The target is flavin reductase: MFTDLNLNKFDESVFHLIGKQWMLITAGTSDSFNSMTASWGGFGFLWNMPVAFIFIRPQRFTKEFVEKNDFFTLTFFEKKHKNKLTFSGSHSGRDYDKVKETGLNPVETNLGNIYFNEARLVFECKKLYFDDLKPDHFLDRLISRNYPNEDYHRMFVGKIVNGLIRE

The starting binder is a nanobody, numbered sequentially along its chain rather than by an antibody scheme: QVQLVESGGGMVQPGGSLRLSCAASGFTINNYLMSWVRRAPGKGPEWVSTIYAKIDSTSYADSVKGRFTISRDNAKNTLYLQMNSLKPEDTALYYCARRNPGPVELLSWHWGQGTQVTVSS

Co-folded model of the target and the binder:
């Protein structure tokens, strides 16, 4: 059962949440949505509001959905669902019906956005800003090793407008 | 019982203004995604504008951006559509609609009866 998350009392490690548990980034509506697994990102406070930072490579199908929609969601799962995140991170929504293949149950929020019933934690984000990572701005040359195909991430910043947590 | 009752339609000249109202009962309007949808003679439904639950976010169809403003008054439990710079192509029956969110396979809308807007010389 989901309850509203108080962001001011949120005390889980972002490094564990994103870097170890991973998240799904979802954008779109009930008629058309797409998700991808992400292990890079962040949460912070910017422009006097709680924000999420997400990073999407140009070839990811979900990028098109994040660009076309005003919102995206970030969902986190318990360990028993990790194989579903592995599938979503290794397969394109262009080629697979990820909902059918993973068995995740999509749910529409009161803002018309999509998350999954199996999630433990949900952040609903309104897109505020985007910018592309630029290789001539990498001050540590080793960062370029993450981009052998020059597929630099687009960063999106979203205001966290709602949070849900499962008891 | 959920009810949506639209009002404020009428006949207006091109360039004129109207404000539509949608009185809601049986639920708290601020807790739901609310939309205006219109149906012109001989055409299917066309989405006009949306206001999102609890936040001050709105969205508009390209055909009405800059001319129409959706808003709500939570004290009166009423949704509004301010329509400025009206054109003959805005002539339609305008519906207020409430989204019923949740599991994607169970999604639906509640509709009002509509209010007629006619823009002509």
């Amino acid at each position: 059962m989901f309850t509203d998350l108080n962001l001011n009392k949120f005390d889980e490690s972002v490094f564990h949440l994103i870097g170890k548990q991973w998240m799904l980034i979802t954008a779109g509506t009930s008629d058309s949505f797409n998700s991808m697994t992400a292990s890079w990102g962040g949460f912070g406070f910017l422009w006097n509001m709680p924000v999420a930072f997400i990073f999407i490579r140009p070839q990811r199908f979900t990028k098109e959905f994040v660009e076309k929609n005003d919102f995206f969601t970030l969902t986190f799962f318990e360990k028993k669902h990790k194989n579903k995140l592995t599938f979503s991170g290794s397969h394109s929504g262009r080629d697979y019906d990820k909902v059918k293949e993973t068995g995740l149950n999509p749910v529409e929020t009161n803002l018309g956005n999509i998350y999954f019933n199996e999630a433990r934690l949900v952040f609903e984000c309104k897109k505020l800003y985007f910018d592309d990572l630029k290789p001539d701005h990498f001050l540590d040359r080793l960062i370029s090793r993450n981009y052998p195909n020059e597929d630099y991430h687009r960063m999106f910043v979203g205001k966290i407008v709602n949070g849900l947590i499962r008891e | 019982q959920v009810q949506l009752v639209e009002s404020g339609g009428g006949m207006v000249q091109p360039g004129g203004s109207l404000r539509l109202s949608c009185a809601a009962s049986g639920f708290t309007i601020n807790n739901y995604l609310m939309s205006w949808v219109r149906r012109a003679p001989g055409k299917g439904p066309e989405w006009v504008s949306t206001i999102y639950a609890k936040i001050d976010s709105t969205s508009y169809a390209d055909s009405v951006k800059g001319r129409f403003t959706i808003s709500r008054d939570n004290a009166k439990n009423t949704l509004y559509l301010q329509m400025n710079s009206l054109k003959p192509e805005d002539t339609a029956l305008y519906y207020c609609a409430r989204r019923n969110p949740g599991p994607v396979e169970l999604l639906s809308w509640h509709w009002g009866q509509g209010t007629q807007v006619t823009v002509s010389s």

All structures and binding outcomes here come from prediction, not measurement.

Round 1 makes Pro103Val in the binder's CDR3. In the prediction, this variant seems to bind less strongly than the starting design. Valine frees the backbone from proline's ring and adds a branched side chain, but neither design docks convincingly, so there are no contacts to explain the loss. The starting design remains the current lead.

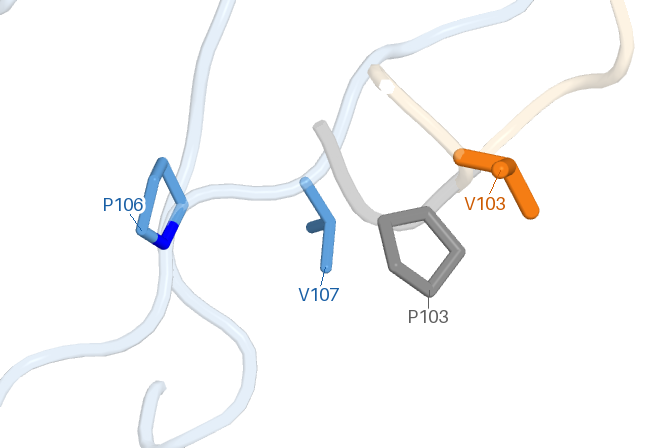
Pro103Val near target Pro106 and Val107, with the old side chain in gray, the new one in orange and the target's residues in blue. Throughout, dashed lines are the polar contacts of just the one model drawn; a bond that most other predictions lack is treated as absent in the text.

Round 2 makes Ser57His in CDR2, which leaves the nanobody a much stronger predicted binder. With serine there is no reliable placement on the target. With histidine the complex is well defined, and His57 hydrogen bonds to target Asp70 and Lys126 while resting against Phe71 and Lys126. An imidazole plausibly suits this mixed patch because it offers both polar nitrogens and a flat face, at a reach serine lacks. This variant becomes the current lead.

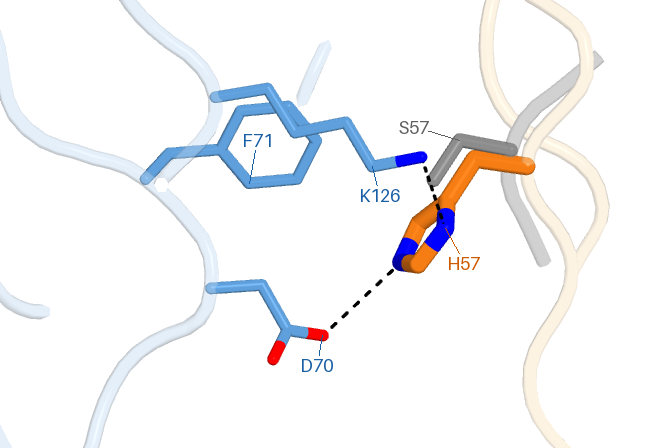
Ser57His with target Asp70, Phe71 and Lys126.

Round 3 combines Pro103Leu and Leu107Ala in CDR3. The computed verdict on binding is much worse. In the current lead, binder Pro103 only grazes target Pro106 and Val107, and binder Leu107 lies against target Glu108; the variant has no dependable binding mode. The proline may matter more for loop shape than for contact, but this pair cannot separate that from the loss of leucine's bulk. Neither mutation is kept.

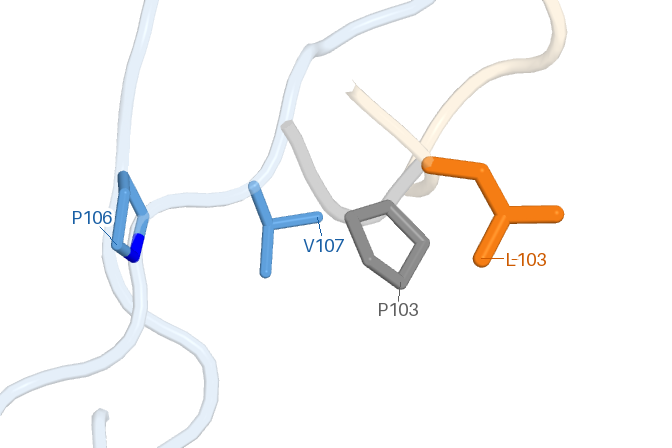
Pro103Leu with target Pro106 and Val107.

Round 4 pairs Asn31Gln in CDR1 with Lys54Arg in CDR2. The modelled variant appears to bind more strongly than the current lead. Binder residue 31 makes a backbone hydrogen bond to target Asn110 with either side chain. The visible change is at 54, where lysine's salt bridge to target Asp4 gives way to an arginine that hydrogen bonds to Asn110 and leans on Asn162. The broad guanidinium may fit these amides well, though its effect is not isolated here. Both mutations are carried forward.

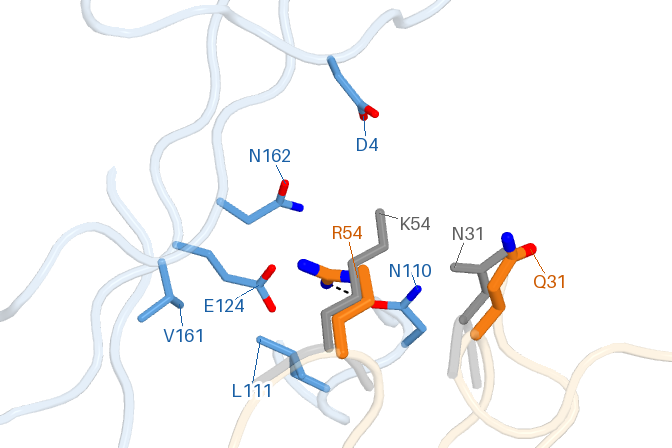
Lys54Arg and Asn31Gln with nearby target residues, including Asp4, Asn110 and Asn162.

Round 5 makes Tyr52Pro and Arg54Asn in CDR2, and they leave a far weaker binder by prediction. Beforehand, Tyr52 sits against target Leu111 and Arg54 reaches Asn110 and Asn162; afterwards the nanobody cannot be placed reliably. Proline removes the aromatic ring and constrains the backbone, while asparagine is much shorter than arginine. Either could account for the loss, and both are dropped.

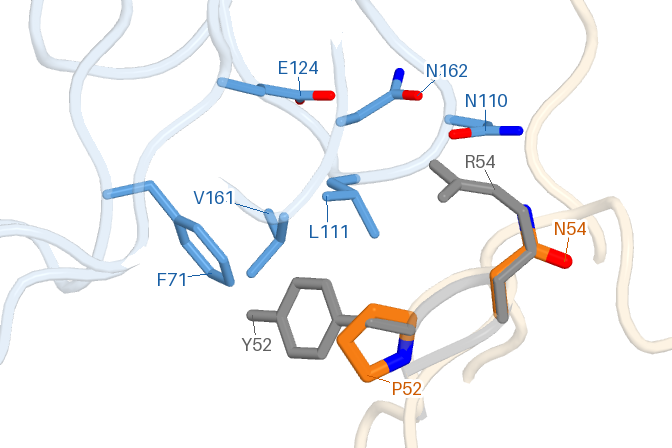
Arg54Asn and Tyr52Pro laid onto the earlier design's pose, near target Phe71, Asn110, Leu111 and Asn162.

Round 6 makes Ile29Leu in CDR1. Predicted binding holds about steady. Neither isomer keeps a lasting contact with the target, which fits a neutral swap between similar hydrophobic side chains. Elsewhere, binder Tyr52 picks up contact with target Phe71, without a clear benefit. The current lead keeps Ile29.

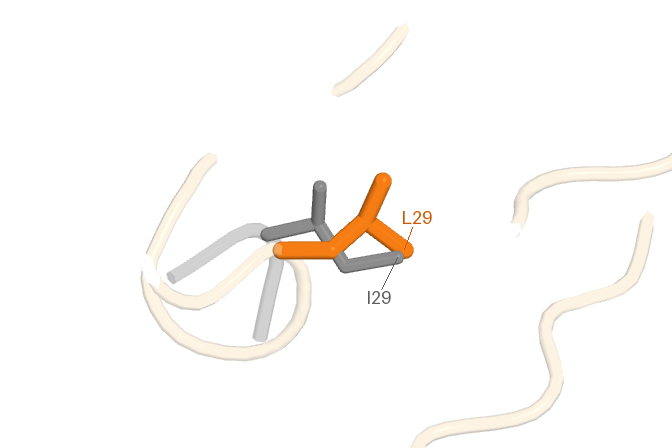
Ile29Leu, with no target residue close enough to be drawn.

Round 7 makes Arg54Gln in CDR2. As computed, the variant seems to bind less strongly than the current lead. Arginine's hydrogen bond to target Asn110 and its contact with Asn162 both disappear, and glutamine finds no consistent partner. Since this is a single mutation, it suggests that polarity alone is insufficient here, and that arginine's length or charge contributes. Arg54 stays.

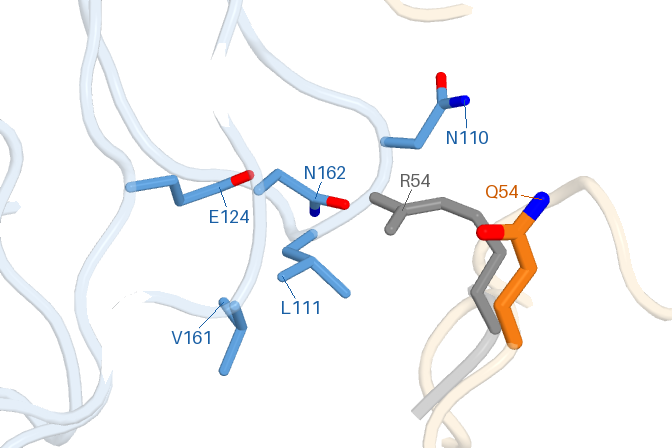
Arg54Gln with nearby target residues, including Asn110 and Asn162.

Round 8 combines Ser59Thr in CDR2 with Leu107Ala in CDR3, leaving a binder that is expected to be stronger. Ser59 has no persistent contact, whereas Thr59 just reaches target Asp70. Ala107 still meets target Glu108, as the leucine did. Elsewhere, binder Tyr52 gains contact with target Phe71 and binder Pro101 with Glu108 and Thr109, although Arg54 loses its hydrogen bond to Asn110.

A smaller residue at 107 may let CDR3 settle closer, but the credit belongs to the pair, and both join the current lead. That alanine is tolerated here also points to Pro103Leu as the likelier problem in round 3.

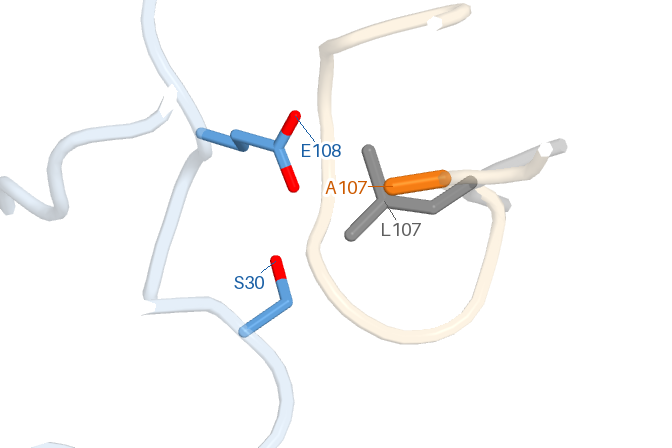
Leu107Ala with target Ser30 and Glu108.

Round 9 makes His57Tyr and Thr59Ser in CDR2. The predicted verdict is a large drop in binding. In the current lead, His57 hydrogen bonds to target Asp70 and Lys126 and lies against Phe71, while Thr59 brushes Asp70. The variant finds no convincing position. Earlier leads dock with Ser59, so suspicion falls mainly on tyrosine, whose larger ring places its polar group differently. Neither mutation is kept.

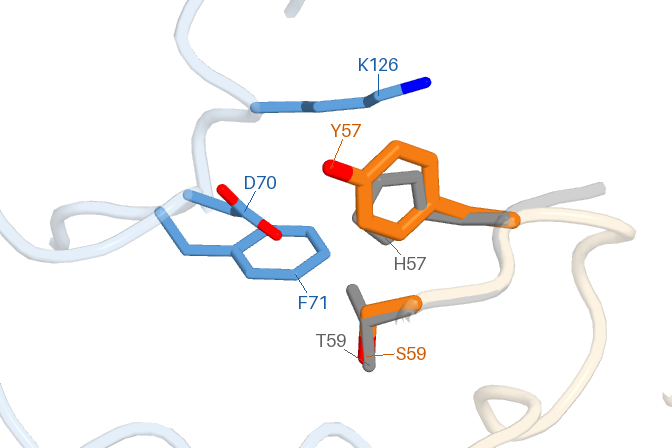
His57Tyr and Thr59Ser laid onto the earlier design's pose, with target Asp70, Phe71 and Lys126.

Round 10 makes Arg54Tyr in CDR2. The variant is predicted to bind far less strongly than the current lead. Arg54 now only skims target Asn110, yet with tyrosine the whole docking becomes uncertain. Losing so light a contact hardly explains this. Perhaps the positive charge matters, or a rigid ring cannot fit where a flexible chain does. Arginine is retained.

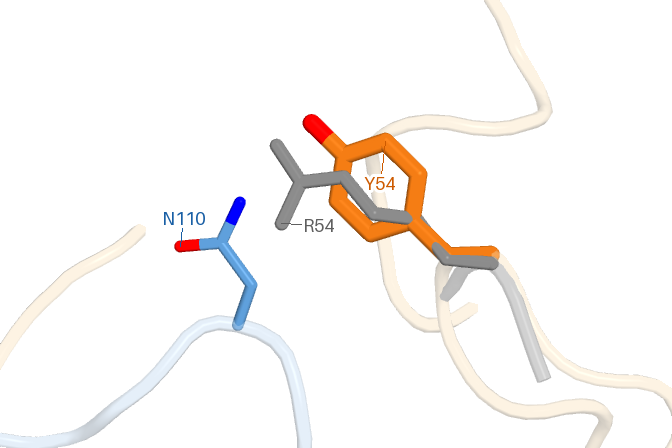
Arg54Tyr laid onto the earlier design's pose, beside target Asn110.

Round 11 makes Pro101Arg in CDR3, which leaves a much weaker binder in the prediction. Pro101 lies along target Glu108, Thr109 and Asn110, and the arginine variant has no trustworthy placement. One might expect arginine to pair with Glu108, but the compact ring and restricted backbone of proline probably matter more than a possible salt bridge. The current lead is unchanged.

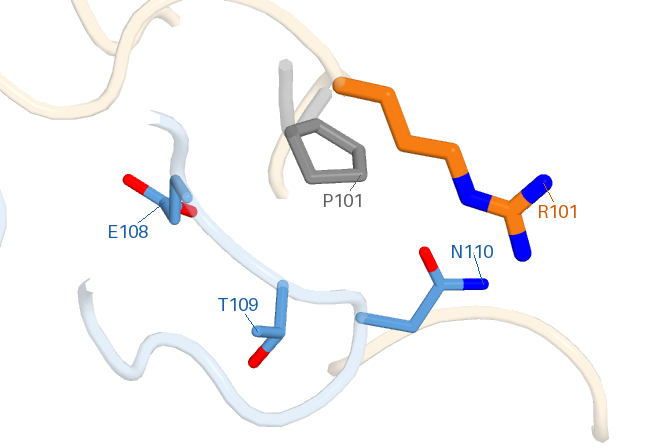
Pro101Arg laid onto the earlier design's pose, with target Glu108, Thr109 and Asn110.

Round 12 pairs Arg54Lys with His57Tyr in CDR2. The verdict on modelled binding is much worse. Lys54 trades arginine's faint contact with target Asn110 for a faint one with Asp4. Tyr57 rests against Asp70, Phe71 and Lys126 and still hydrogen bonds to Asp70, but lacks histidine's bond to Lys126. A new hydrogen bond from binder Arg99 to target Ser30 does not compensate. Tyr57 is common to this loss and that of round 9, suggesting a poorer fit than histidine, though neither round tests it alone. Both mutations are discarded.

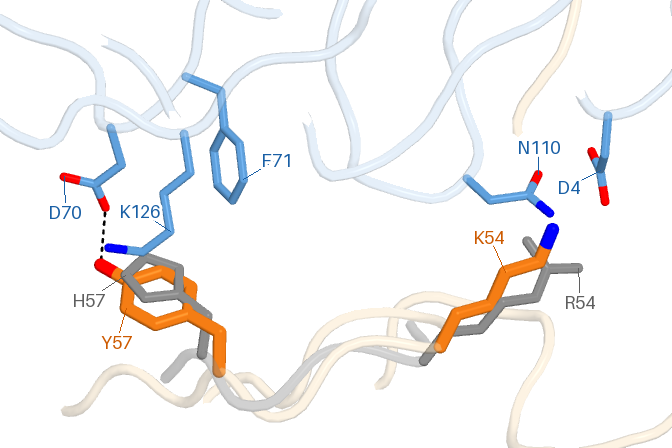
His57Tyr and Arg54Lys with target Asp4, Asp70, Phe71, Asn110 and Lys126.

Round 13 combines Ile55Met in CDR2 with Gly102His in CDR3. The computed variant seems to bind far less strongly than the current lead. Before the change, Ile55 sits against target Phe71 and Leu111, and Gly102 forms a backbone-to-backbone hydrogen bond with Glu108. After it, no clear complex emerges. Flexible methionine may fill the hydrophobic patch less well, or a side chain at 102 may obstruct the close approach of the backbones. The causes cannot be separated, and neither mutation is kept.

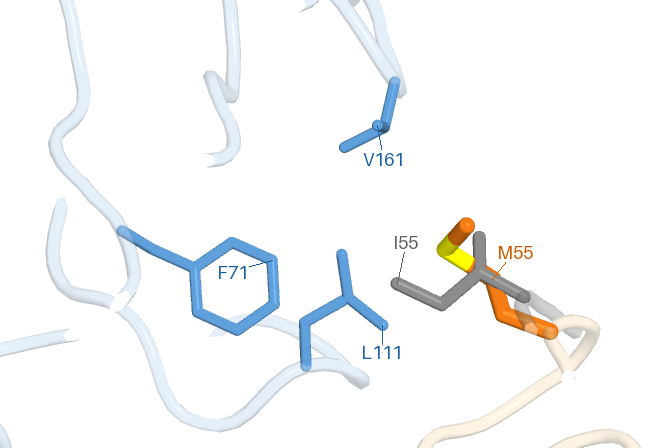
Ile55Met laid onto the earlier design's pose, with target Phe71, Leu111 and Val161.

Round 14 makes Arg54Asn in CDR2 and Pro101Asn in CDR3, leaving a far weaker predicted binder. The current lead has Arg54 lightly touching target Asn110 and Pro101 against Glu108 through Asn110, whereas the variant's position is unresolved. Other single replacements at each site have already hurt, so both may contribute. The result is consistent with a need for proline's shape at 101, and the current lead stands.

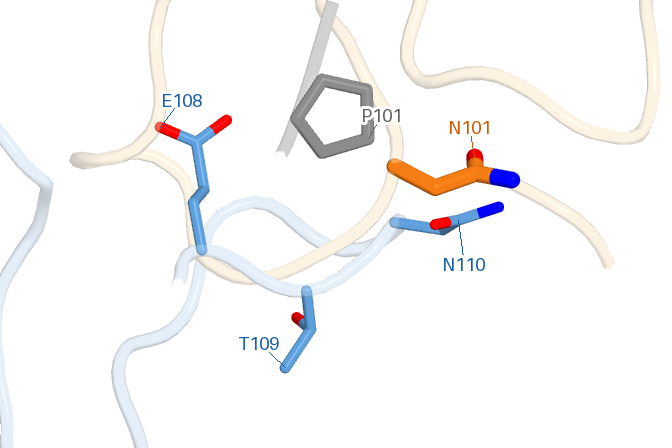
Pro101Asn laid onto the earlier design's pose, with target Glu108, Thr109 and Asn110.

Round 15 pairs Ile29Leu in CDR1 with Glu105Lys in CDR3. The computed verdict is improved binding. Neither position holds a stable contact with the target before or after, so direct contacts do not explain the gain, although binder Arg54 recovers its hydrogen bond to target Asn110. Ile29Leu alone is neutral in round 6, which hints at the charge reversal, perhaps acting through loop conformation or reduced repulsion from target Glu108. The background has changed since then, however, so that reading is tentative. Both mutations are carried forward.

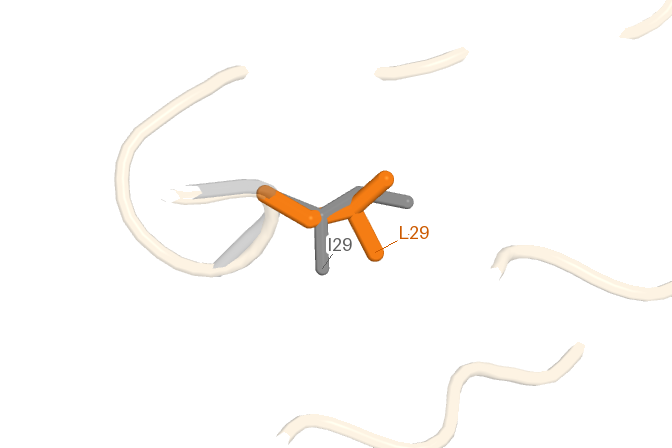
Ile29Leu, with no target residue near enough to appear.

Round 16 makes Leu33Trp in CDR1. The variant is expected to bind far less strongly than the current lead. Leu33 lightly touches target Asn110, Leu111 and Gly112, and with tryptophan the nanobody no longer docks reliably. A light contact need not mean spare room, and the indole is probably too bulky to sit against this turn. Leu33 stays.

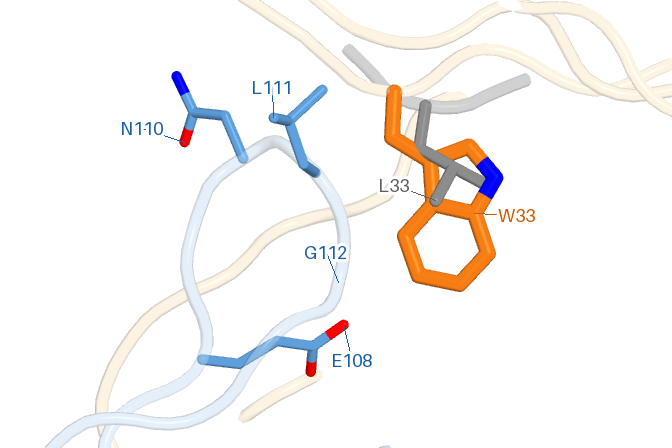
Leu33Trp with target Glu108, Asn110, Leu111 and Gly112.

The best design overall comes from round 15 and carries Ile29Leu, Asn31Gln, Lys54Arg, Ser57His, Ser59Thr, Glu105Lys and Leu107Ala. Its interface is modelled with confidence, and it is predicted to bind far more strongly than the start.

Its sequence is: QVQLVESGGGMVQPGGSLRLSCAASGFTLNQYLMSWVRRAPGKGPEWVSTIYARIDHTTYADSVKGRFTISRDNAKNTLYLQMNSLKPEDTALYYCARRNPGPVKLASWHWGQGTQVTVSS

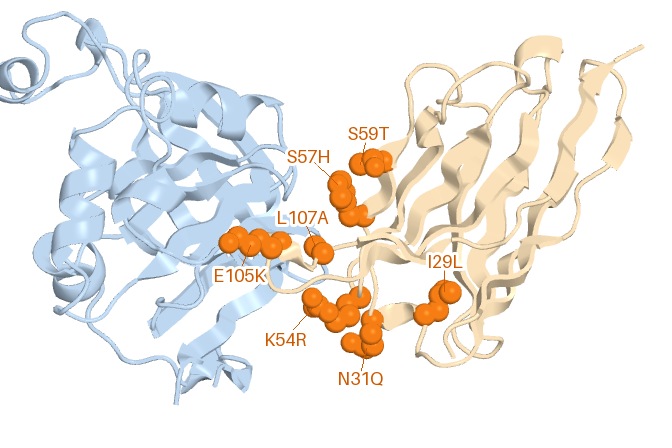
The whole final complex, with the target in pale blue, the binder in pale orange and the side chains that differ from the start as orange spheres.

Against this target, the predictions favor a binder that engages with both CDR2 and CDR3. In CDR2 they favor histidine at 57, hydrogen bonding to target Asp70 and lying against Phe71 and Lys126, which is the clearest single gain. Binder Tyr52 and Ile55 supply aromatic and branched hydrophobic surfaces for target Phe71 and Leu111. Target Asn110 receives a hydrogen bond from a long, positive arginine at 54, contact from Ala53, and a backbone hydrogen bond involving Gln31 in CDR1.

In CDR3, the favored arrangement follows the target strand from Pro106 to Thr109. Binder Arg99 forms a salt bridge with Glu108, Pro101 lies along the strand, and Gly102 and Val104 pair their backbones with target Glu108 and Pro106, respectively. Proline is preferred at 103, while Thr59, Lys105 and Ala107 are supported only as members of pairs.

The predictions argue against tryptophan at 33, glutamine or tyrosine at 54, and replacing the prolines at 101 and 103. With less certainty, because each comes with a second mutation, they also disfavor proline at 52, methionine at 55, tyrosine at 57 and histidine at 102.